Engineer: The target is a bacterial OB-fold domain-containing protein from Sutterella sp. AM11-39: MSNLKSMTLAAAALGILAAAPIQAQFVSDKPAVAVTTVAELLKNGKQDQEASLEGFIVEQVKRKKYVFADETGRIIAEIPDKVFQGQRVDPKTKIRIEGELELEYAEKETIDVYRLTVLPAAP

The starting design is a nanobody of 124 residues: QVQLQESGGGLEQAGDSLRLSCAASGLTSSSDVIGWFRQAPGKEREFVAYIYWLVPITYYTNSVKGRFTISRDNAKNTVYLQMNSLKPEDTAVYYCARLVSLTGGQTESEYGYWGQGTQVTVSS

A model of the two together, with the target as the first chain:
């Protein structure tokens, strides 16, 4: 806990290295990388490349495997149940997914999703 | 079984409007996509636009953006292509087709169940 670490101020009574206080950290819902498109990722993406995509889950094809689509194309997304965080997602729910591109010789490219954010509906 | 039939083609003057219809059957999935393609004489069939059957996603090739609008009427099992501000270079046979590839959506080889086509001719 960050507030427990600030309690190390009591060590200043010892006249030794006061651990630099952990700077307050701003936590944001913004993606770690800029949002891109499915078409761009499929064309130029590299193994393990982190990507952020905005679009829709249009179908489940296997356990934890979904077809994700934006206006530019479709990609398979592997989404563990825990990543859904109990959110209701249907084909009309716009979402952002963040994950890593996996290139496999025997299957289509897959994004391994570690974060899913429900977005407001388009106007 | 998916079956597609185009209609609504005709002869128009530059600047006019025309609406094409693609009567579709067998589309029940949120992943179903209907695309419009066109083929001018001596040219390869080129992508125009696509629409998802249940999901709010459409996409247009650059040359038709702002002029063409793709839409659907699920009650009538029909996809429409509204073509406004027609130009002579829009002259082609227009085809609708269903996406059969798991990925992509803009390439002829990714589609199947092609309709028979409807001729659009725009006089200069």
């Amino acid at each position: 806990m960050s507030n427990l670490k600030s309690m190390t101020l009591a060590a200043a009574a010892l006249g030794i290295l006061a651990a630099a206080p952990i700077q307050a950290q701003f936590v944001s819902d913004k993606p770690a990388v800029a949002v891109t498109t499915v078409a761009e990722l499929l064309k130029n993406g590299k193994q393990d490349q982190e990507a952020s995509l905005e679009g829709f889950i249009v179908e489940q094809v296997k356990r934890k495997k979904y077809v994700f689509a934006d206006e530019t194309g479709r990609i398979i997304a592997e989404i563990p149940d825990k990543v859904f965080q109990g959110q209701r997602v249907d084909p009309k729910t716009k979402i952002r997914i963040e994950g890593e591109l996996e290139l496999e010789y025997a299957e289509k490219e897959t994004i391994d999703v570690y974060r899913l954010t429900v977005l407001p509906a388009a106007p | 079984q998916v079956q597609l039939q185009e209609s609504g083609g005709g002869l128009e003057q530059a600047g006019d409007s025309l609406r094409l219809s693609c009567a579709a059957s067998g589309l029940t999935s949120s992943s179903d996509v209907i695309g419009w393609f066109r083929q001018a004489p001596g040219k390869e069939r080129e992508f125009v636009a696509y629409i998802y059957w249940l999901v709010p996603i459409t996409y247009y090739t650059n040359s038709v953006k702002g002029r063409f609008t793709i839409s659907r009427d699920n009650a009538k099992n029909t996809v429409y292509l509204q073509m406004n501000s027609l130009k002579p270079e829009d002259t082609a046979v227009y085809y609708c087709a269903r996406l059969v590839s798991l990925t992509g959506g803009q390439t002829e080889s990714e589609y199947g169940y092609w309709g028979q086509g409807t001729q659009v001719t725009v006089s200069s």

How does it sit?

Analyst: All structures and binding changes here are computed by a model, with nothing measured. Numbering runs sequentially along each chain, without an antibody scheme. The binder's CDR2 lies across the target's Phe56, Val58, Ala69 and Glu71. In CDR1, Ser30 and Ser31 hydrogen-bond to the target's Val58 backbone and Glu59, respectively. CDR3 meets the target's Thr72, Arg74 and Ile76.

Engineer: Should I expect V33A with T58R to boost binding?

Analyst: Yes, a large boost is predicted, and this design becomes the parent. In CDR1, Val33 grazes the target's Arg74, while Ala33 has no lasting contact. Position 58, in CDR2, only brushes the target's Glu71 either way. The binder's Leu102 loses a backbone hydrogen bond to Arg74, and Thr103 stops packing against it. These contacts don't explain the gain, and this design cannot separate the substitutions.

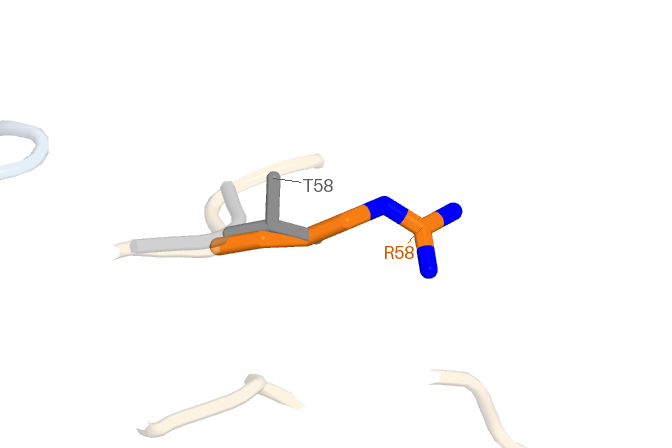
T58R, with no target residue near enough to draw; close-ups show the old side chain in gray, the new in orange and target residues in blue. Here and below, any dashes link polar atoms that lie close in one sampled model; the text follows the consensus of the predictions, so the two can differ.

Engineer: With R58K, does the binder become less sticky toward the target?

Analyst: No, it is predicted to be about equally sticky, so the parent stays. Lysine keeps the positive charge and, like arginine, only skims the target's Glu71.

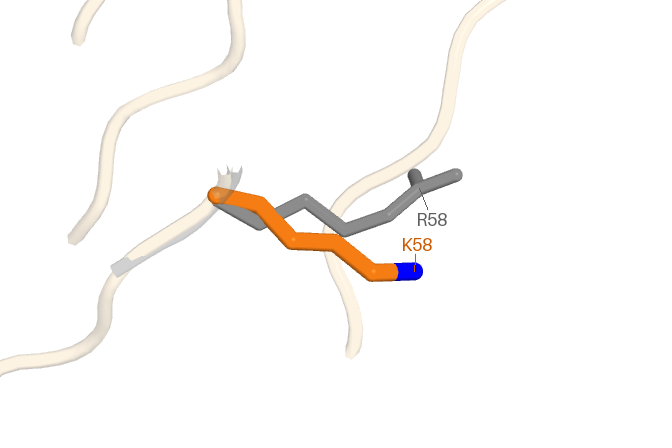
R58K, with no target residue within drawing range.

Engineer: Does Y52M with G104E compromise recognition of the target?

Analyst: Yes, predicted recognition is badly compromised. In CDR2, Met52 keeps tyrosine's packing on the target's Val58 and Ala69 and adds Arg74. In CDR3, Gly104 has a backbone-to-backbone hydrogen bond with that arginine, which Glu104 gives up to lie against the target's Ala39 and Thr72. The binder's Tyr50 and Ser101 also lose hydrogen bonds. A displaced CDR3 is plausible, but either substitution could be responsible.

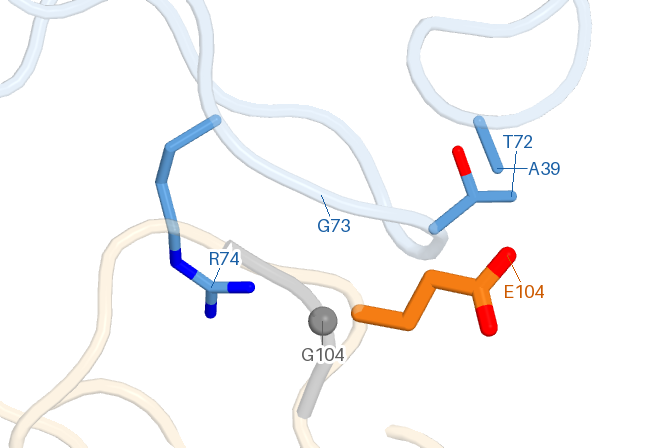
G104E, with the old binder laid onto the new pose, beside the target's Ala39, Thr72, Gly73 and Arg74.

Engineer: Give a verdict on L54M: tighter, looser or the same binding?

Analyst: About the same, by prediction. Leu54 in CDR2 rests on the target's Pro91, whereas Met54 just reaches the neighboring Lys92. That loop contact seems to matter little, and the parent keeps leucine.

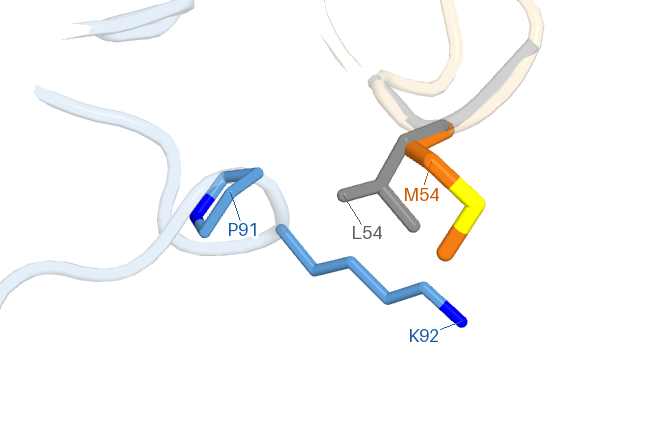
L54M near the target's Pro91 and Lys92.

Engineer: True or false: G104L would outperform the parent in binding the target.

Analyst: False, it is expected to underperform by a wide margin. Leu104 loses the backbone pairing with the target's Arg74 and makes only glancing contact with Thr72 and Gly73. The binder's Leu102 also leaves the target's Ile76. This substitution comes alone, so glycine itself matters, probably because having no side chain lets the loop bend and approach the target's strand closely.

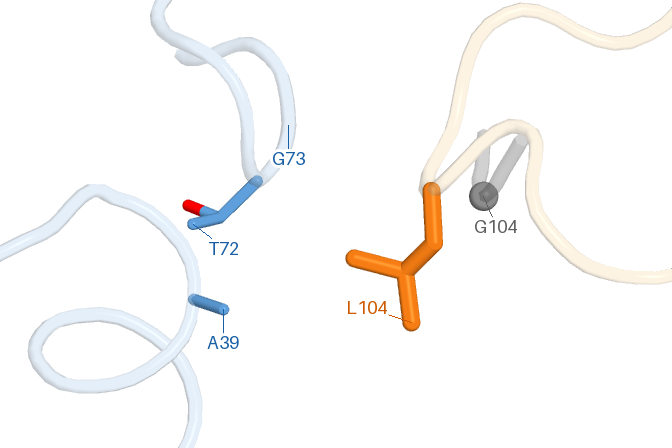
G104L, with the old binder laid onto the new pose, near the target's Ala39, Thr72 and Gly73.

Engineer: Is binding gained or reduced with I57Y?

Analyst: Sharply reduced, the model predicts. Ile57 in CDR2 packs against the target's Phe56, Ala69 and Asp70. Tyrosine keeps these and adds Gly55 and Glu71, but the binder's Tyr52 comes off the target's Val58, and its Val55 off Phe56. The bigger ring may push its neighbors away, so touching more residues need not mean fitting better.

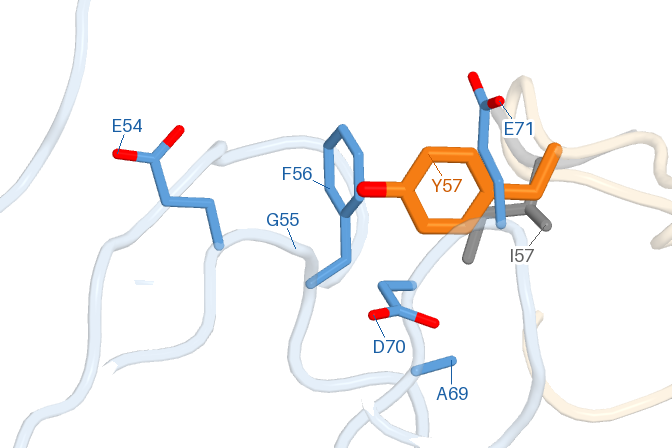
I57Y among the target's Glu54, Gly55, Phe56, Ala69, Asp70 and Glu71.

Engineer: Should I expect R58T with T107S to boost binding?

Analyst: No, expect essentially no change in predicted binding, and neither is kept. Position 58 still only brushes the target's Glu71, and position 107 in CDR3 has no persistent contact as threonine or serine. Since restoring Thr58 costs nothing evident, V33A probably drives the earlier gain, unless T107S masks a loss here.

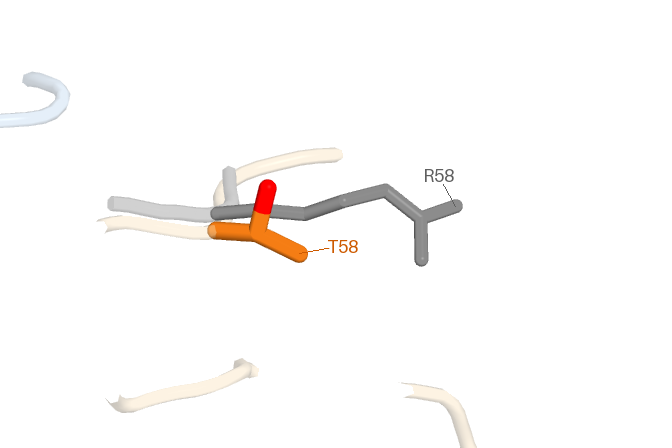
R58T, with no target residue close enough to appear.

Engineer: With T103V, does the binder become less sticky?

Analyst: No, it is predicted to become stickier, and this is the new parent. Thr103 in CDR3 only grazes the target's Arg74, Ile75, Ile76, Lys108 and Glu109. Valine, similar in shape but with a methyl replacing the hydroxyl, settles against Leu42, Ile76 and Lys108. A nonpolar group likely suits those hydrophobic residues and lysine's hydrocarbon stem. The binder's Ser30 also gains packing on the target's Val58 and Pro91, and its Tyr59 on Thr72.

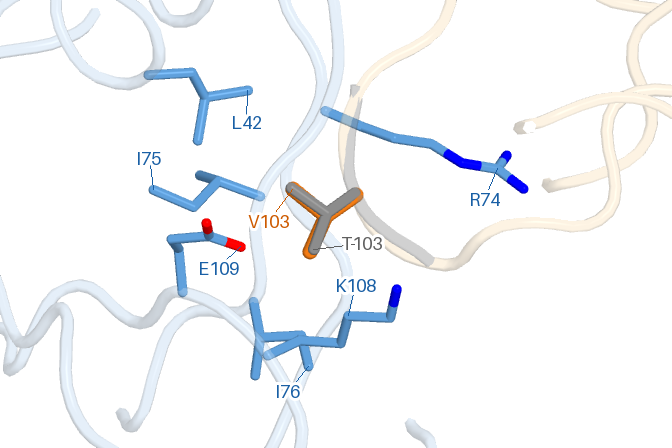
T103V with the target's Leu42, Arg74, Ile75, Ile76, Lys108 and Glu109.

Engineer: Does L54M with Y59I compromise recognition?

Analyst: Yes, severely, according to the prediction. Position 54 just skims the target's Lys92 either way. Ile59 in CDR2 packs on the target's Glu71 and Thr72 as tyrosine does, but the binder's Tyr50 loses its hydrogen bond to the Glu71 backbone. L54M alone is neutral on the previous parent, so Y59I is the likelier cause. Perhaps the flat ring supports this loop better than a branched side chain.

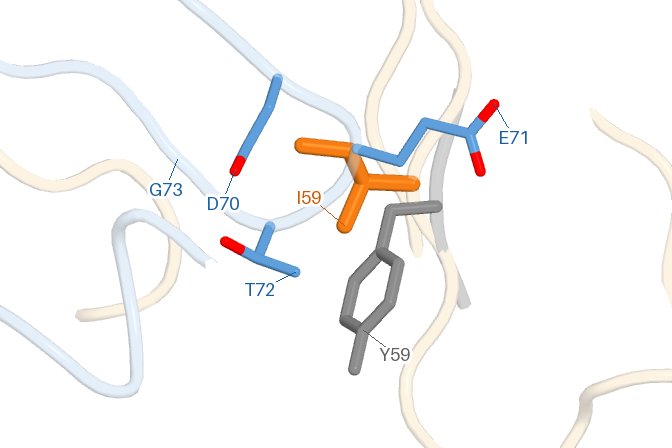
Y59I beside the target's Asp70, Glu71, Thr72 and Gly73.

Engineer: What is the verdict on V55T with V103G: tighter, looser or the same?

Analyst: Much looser, as modelled. Thr55 in CDR2 stays on the target's Val58 but trades Pro91 for Phe56. Gly103 gains a backbone hydrogen bond to the target's Arg74 while giving up valine's packing on Leu42, Ile76 and Lys108. The binder's Ser31 also loses its hydrogen bond to the target's Glu59. Both substitutions remove nonpolar surface, a plausible cost, though their shares are unknown.

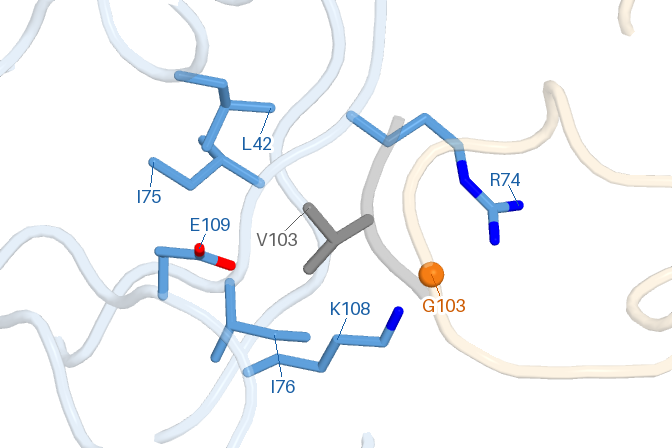
V103G with the target's Leu42, Arg74, Ile75, Ile76, Lys108 and Glu109.

Engineer: True or false: G105A would outperform the parent.

Analyst: False, the two are predicted to roughly tie, so glycine stays. Gly105 in CDR3 has no stable contact, and alanine lightly touches the target's Thr72 and Gly73. The binder's Tyr50 gains a hydrogen bond to the target's Asp70 backbone without evident benefit. There seems to be room for a methyl here.

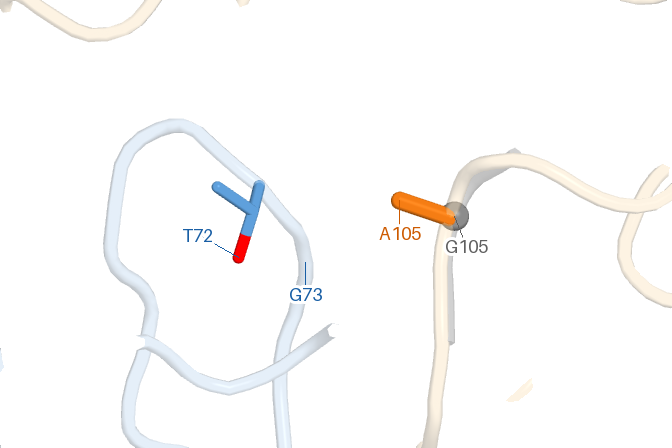
G105A near the target's Thr72 and Gly73.

Engineer: Is binding gained or reduced with I57Y plus L102F?

Analyst: Greatly reduced, in the prediction. Tyr57 again spreads onto the target's Gly55 and Glu71. Phe102 in CDR3 keeps leucine's contacts with the target's Val61 and Ile76 and adds Val67. The binder's Ser30 and Ser31 stop packing on the target's Val58, and its Tyr52 loses a hydrogen bond to Arg74. I57Y alone is already very costly on the previous parent, so phenylalanine cannot be judged from this.

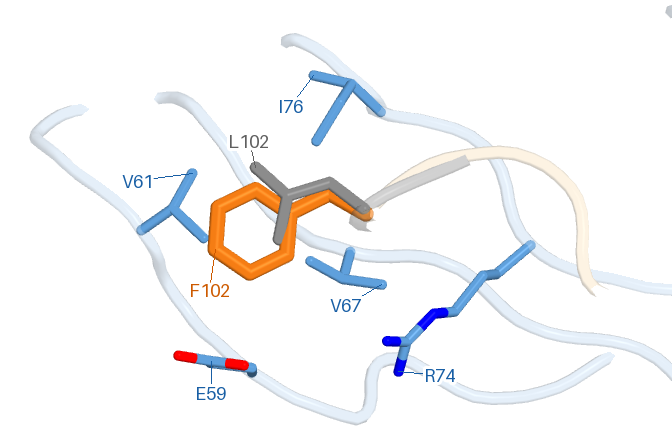
L102F among the target's Glu59, Val61, Val67, Arg74 and Ile76.

Engineer: Should I expect S30V with Y59R to boost binding?

Analyst: No, a decline is predicted. Ser30 hydrogen-bonds to the target's Val58 backbone and packs on Val58 and Pro91, while valine, lacking the hydroxyl, holds no steady contact. Arg59 lies on the target's Glu71 and Thr72 as tyrosine does, with no salt bridge despite the opposite charge nearby. The binder's Ser31 and Tyr52 also lose hydrogen bonds to the target's Arg74. Either substitution could contribute.

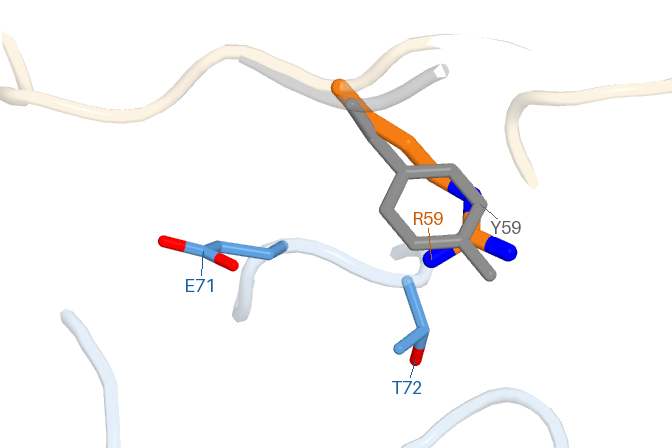
Y59R beside the target's Glu71 and Thr72.

Engineer: With Y50F and G104Q, does the binder become less sticky?

Analyst: Yes, far less sticky by prediction. Tyr50 in CDR2 hydrogen-bonds to the backbone of the target's Glu71 and Gly73. Phenylalanine has no hydroxyl to do so and merely grazes Arg74. The backbone of Gln104 still bonds to that arginine, but glycine's backbone-to-backbone pairing is gone. Given G104L, replacing glycine might suffice for the drop, so the hydroxyl's own worth remains uncertain.

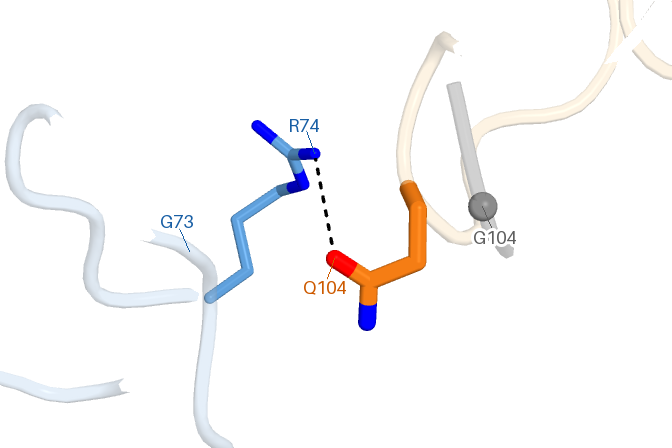
G104Q, with the old binder laid onto the new pose, next to the target's Gly73 and Arg74.

Engineer: Does S101D with L102N compromise recognition?

Analyst: Yes, the model has it heavily compromised. Asp101 in CDR3 keeps serine's backbone hydrogen bond to the target's Arg74 and adds a salt bridge with Lys108. Asn102 leaves the target's Val61 and Ile76 for Val67. A polar amide probably suits that hydrophobic patch poorly, though the substitutions are not tested apart.

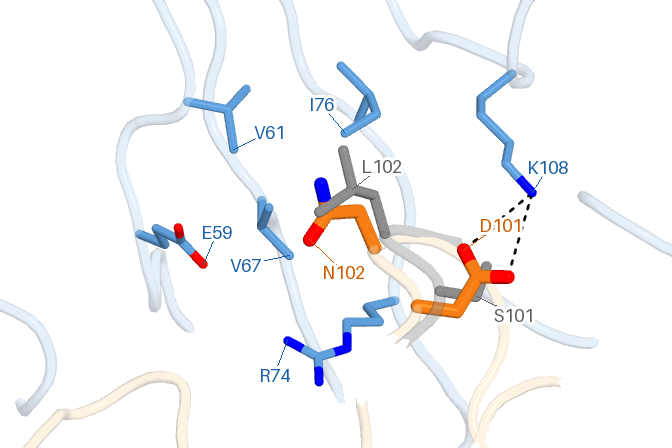
L102N and S101D with the target's Glu59, Val61, Val67, Arg74, Ile76 and Lys108.

Engineer: Which design comes out best overall?

Analyst: The one carrying V33A, T58R and T103V: QVQLQESGGGLEQAGDSLRLSCAASGLTSSSDAIGWFRQAPGKEREFVAYIYWLVPIRYYTNSVKGRFTISRDNAKNTVYLQMNSLKPEDTAVYYCARLVSLVGGQTESEYGYWGQGTQVTVSS

It is predicted to bind far better than the start, with a confidently modelled interface.

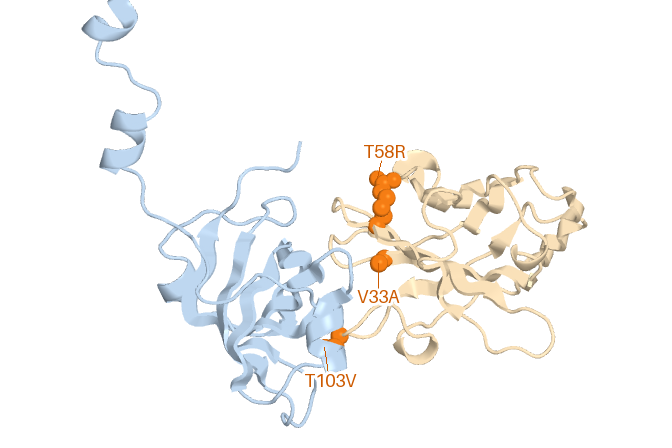
The whole final complex, with the target pale blue, the binder pale orange and side chains that differ from the start as orange spheres.

Engineer: What does this target want from a binder?

Analyst: The predictions favor glycine at binder position 104, pairing with the target's Arg74 backbone, valine at 103 against Leu42, Ile76 and Lys108, and isoleucine at 57 on Phe56 and Ala69. They probably also favor a small residue at 33 and tyrosine at 59 along the target's Glu71 and Thr72.

Less certainly, since these only change in pairs, they favor keeping the binder's Val55 and Leu102 nonpolar and preserving the hydrogen bonds of Ser30, Tyr50 and Tyr52. Positions 54, 58, 105 and 107 tolerate the modest substitutions tried. The predictions argue against a bulky side chain at 104, tyrosine at 57, and trading hydrophobic packing in CDR3 for polar contacts.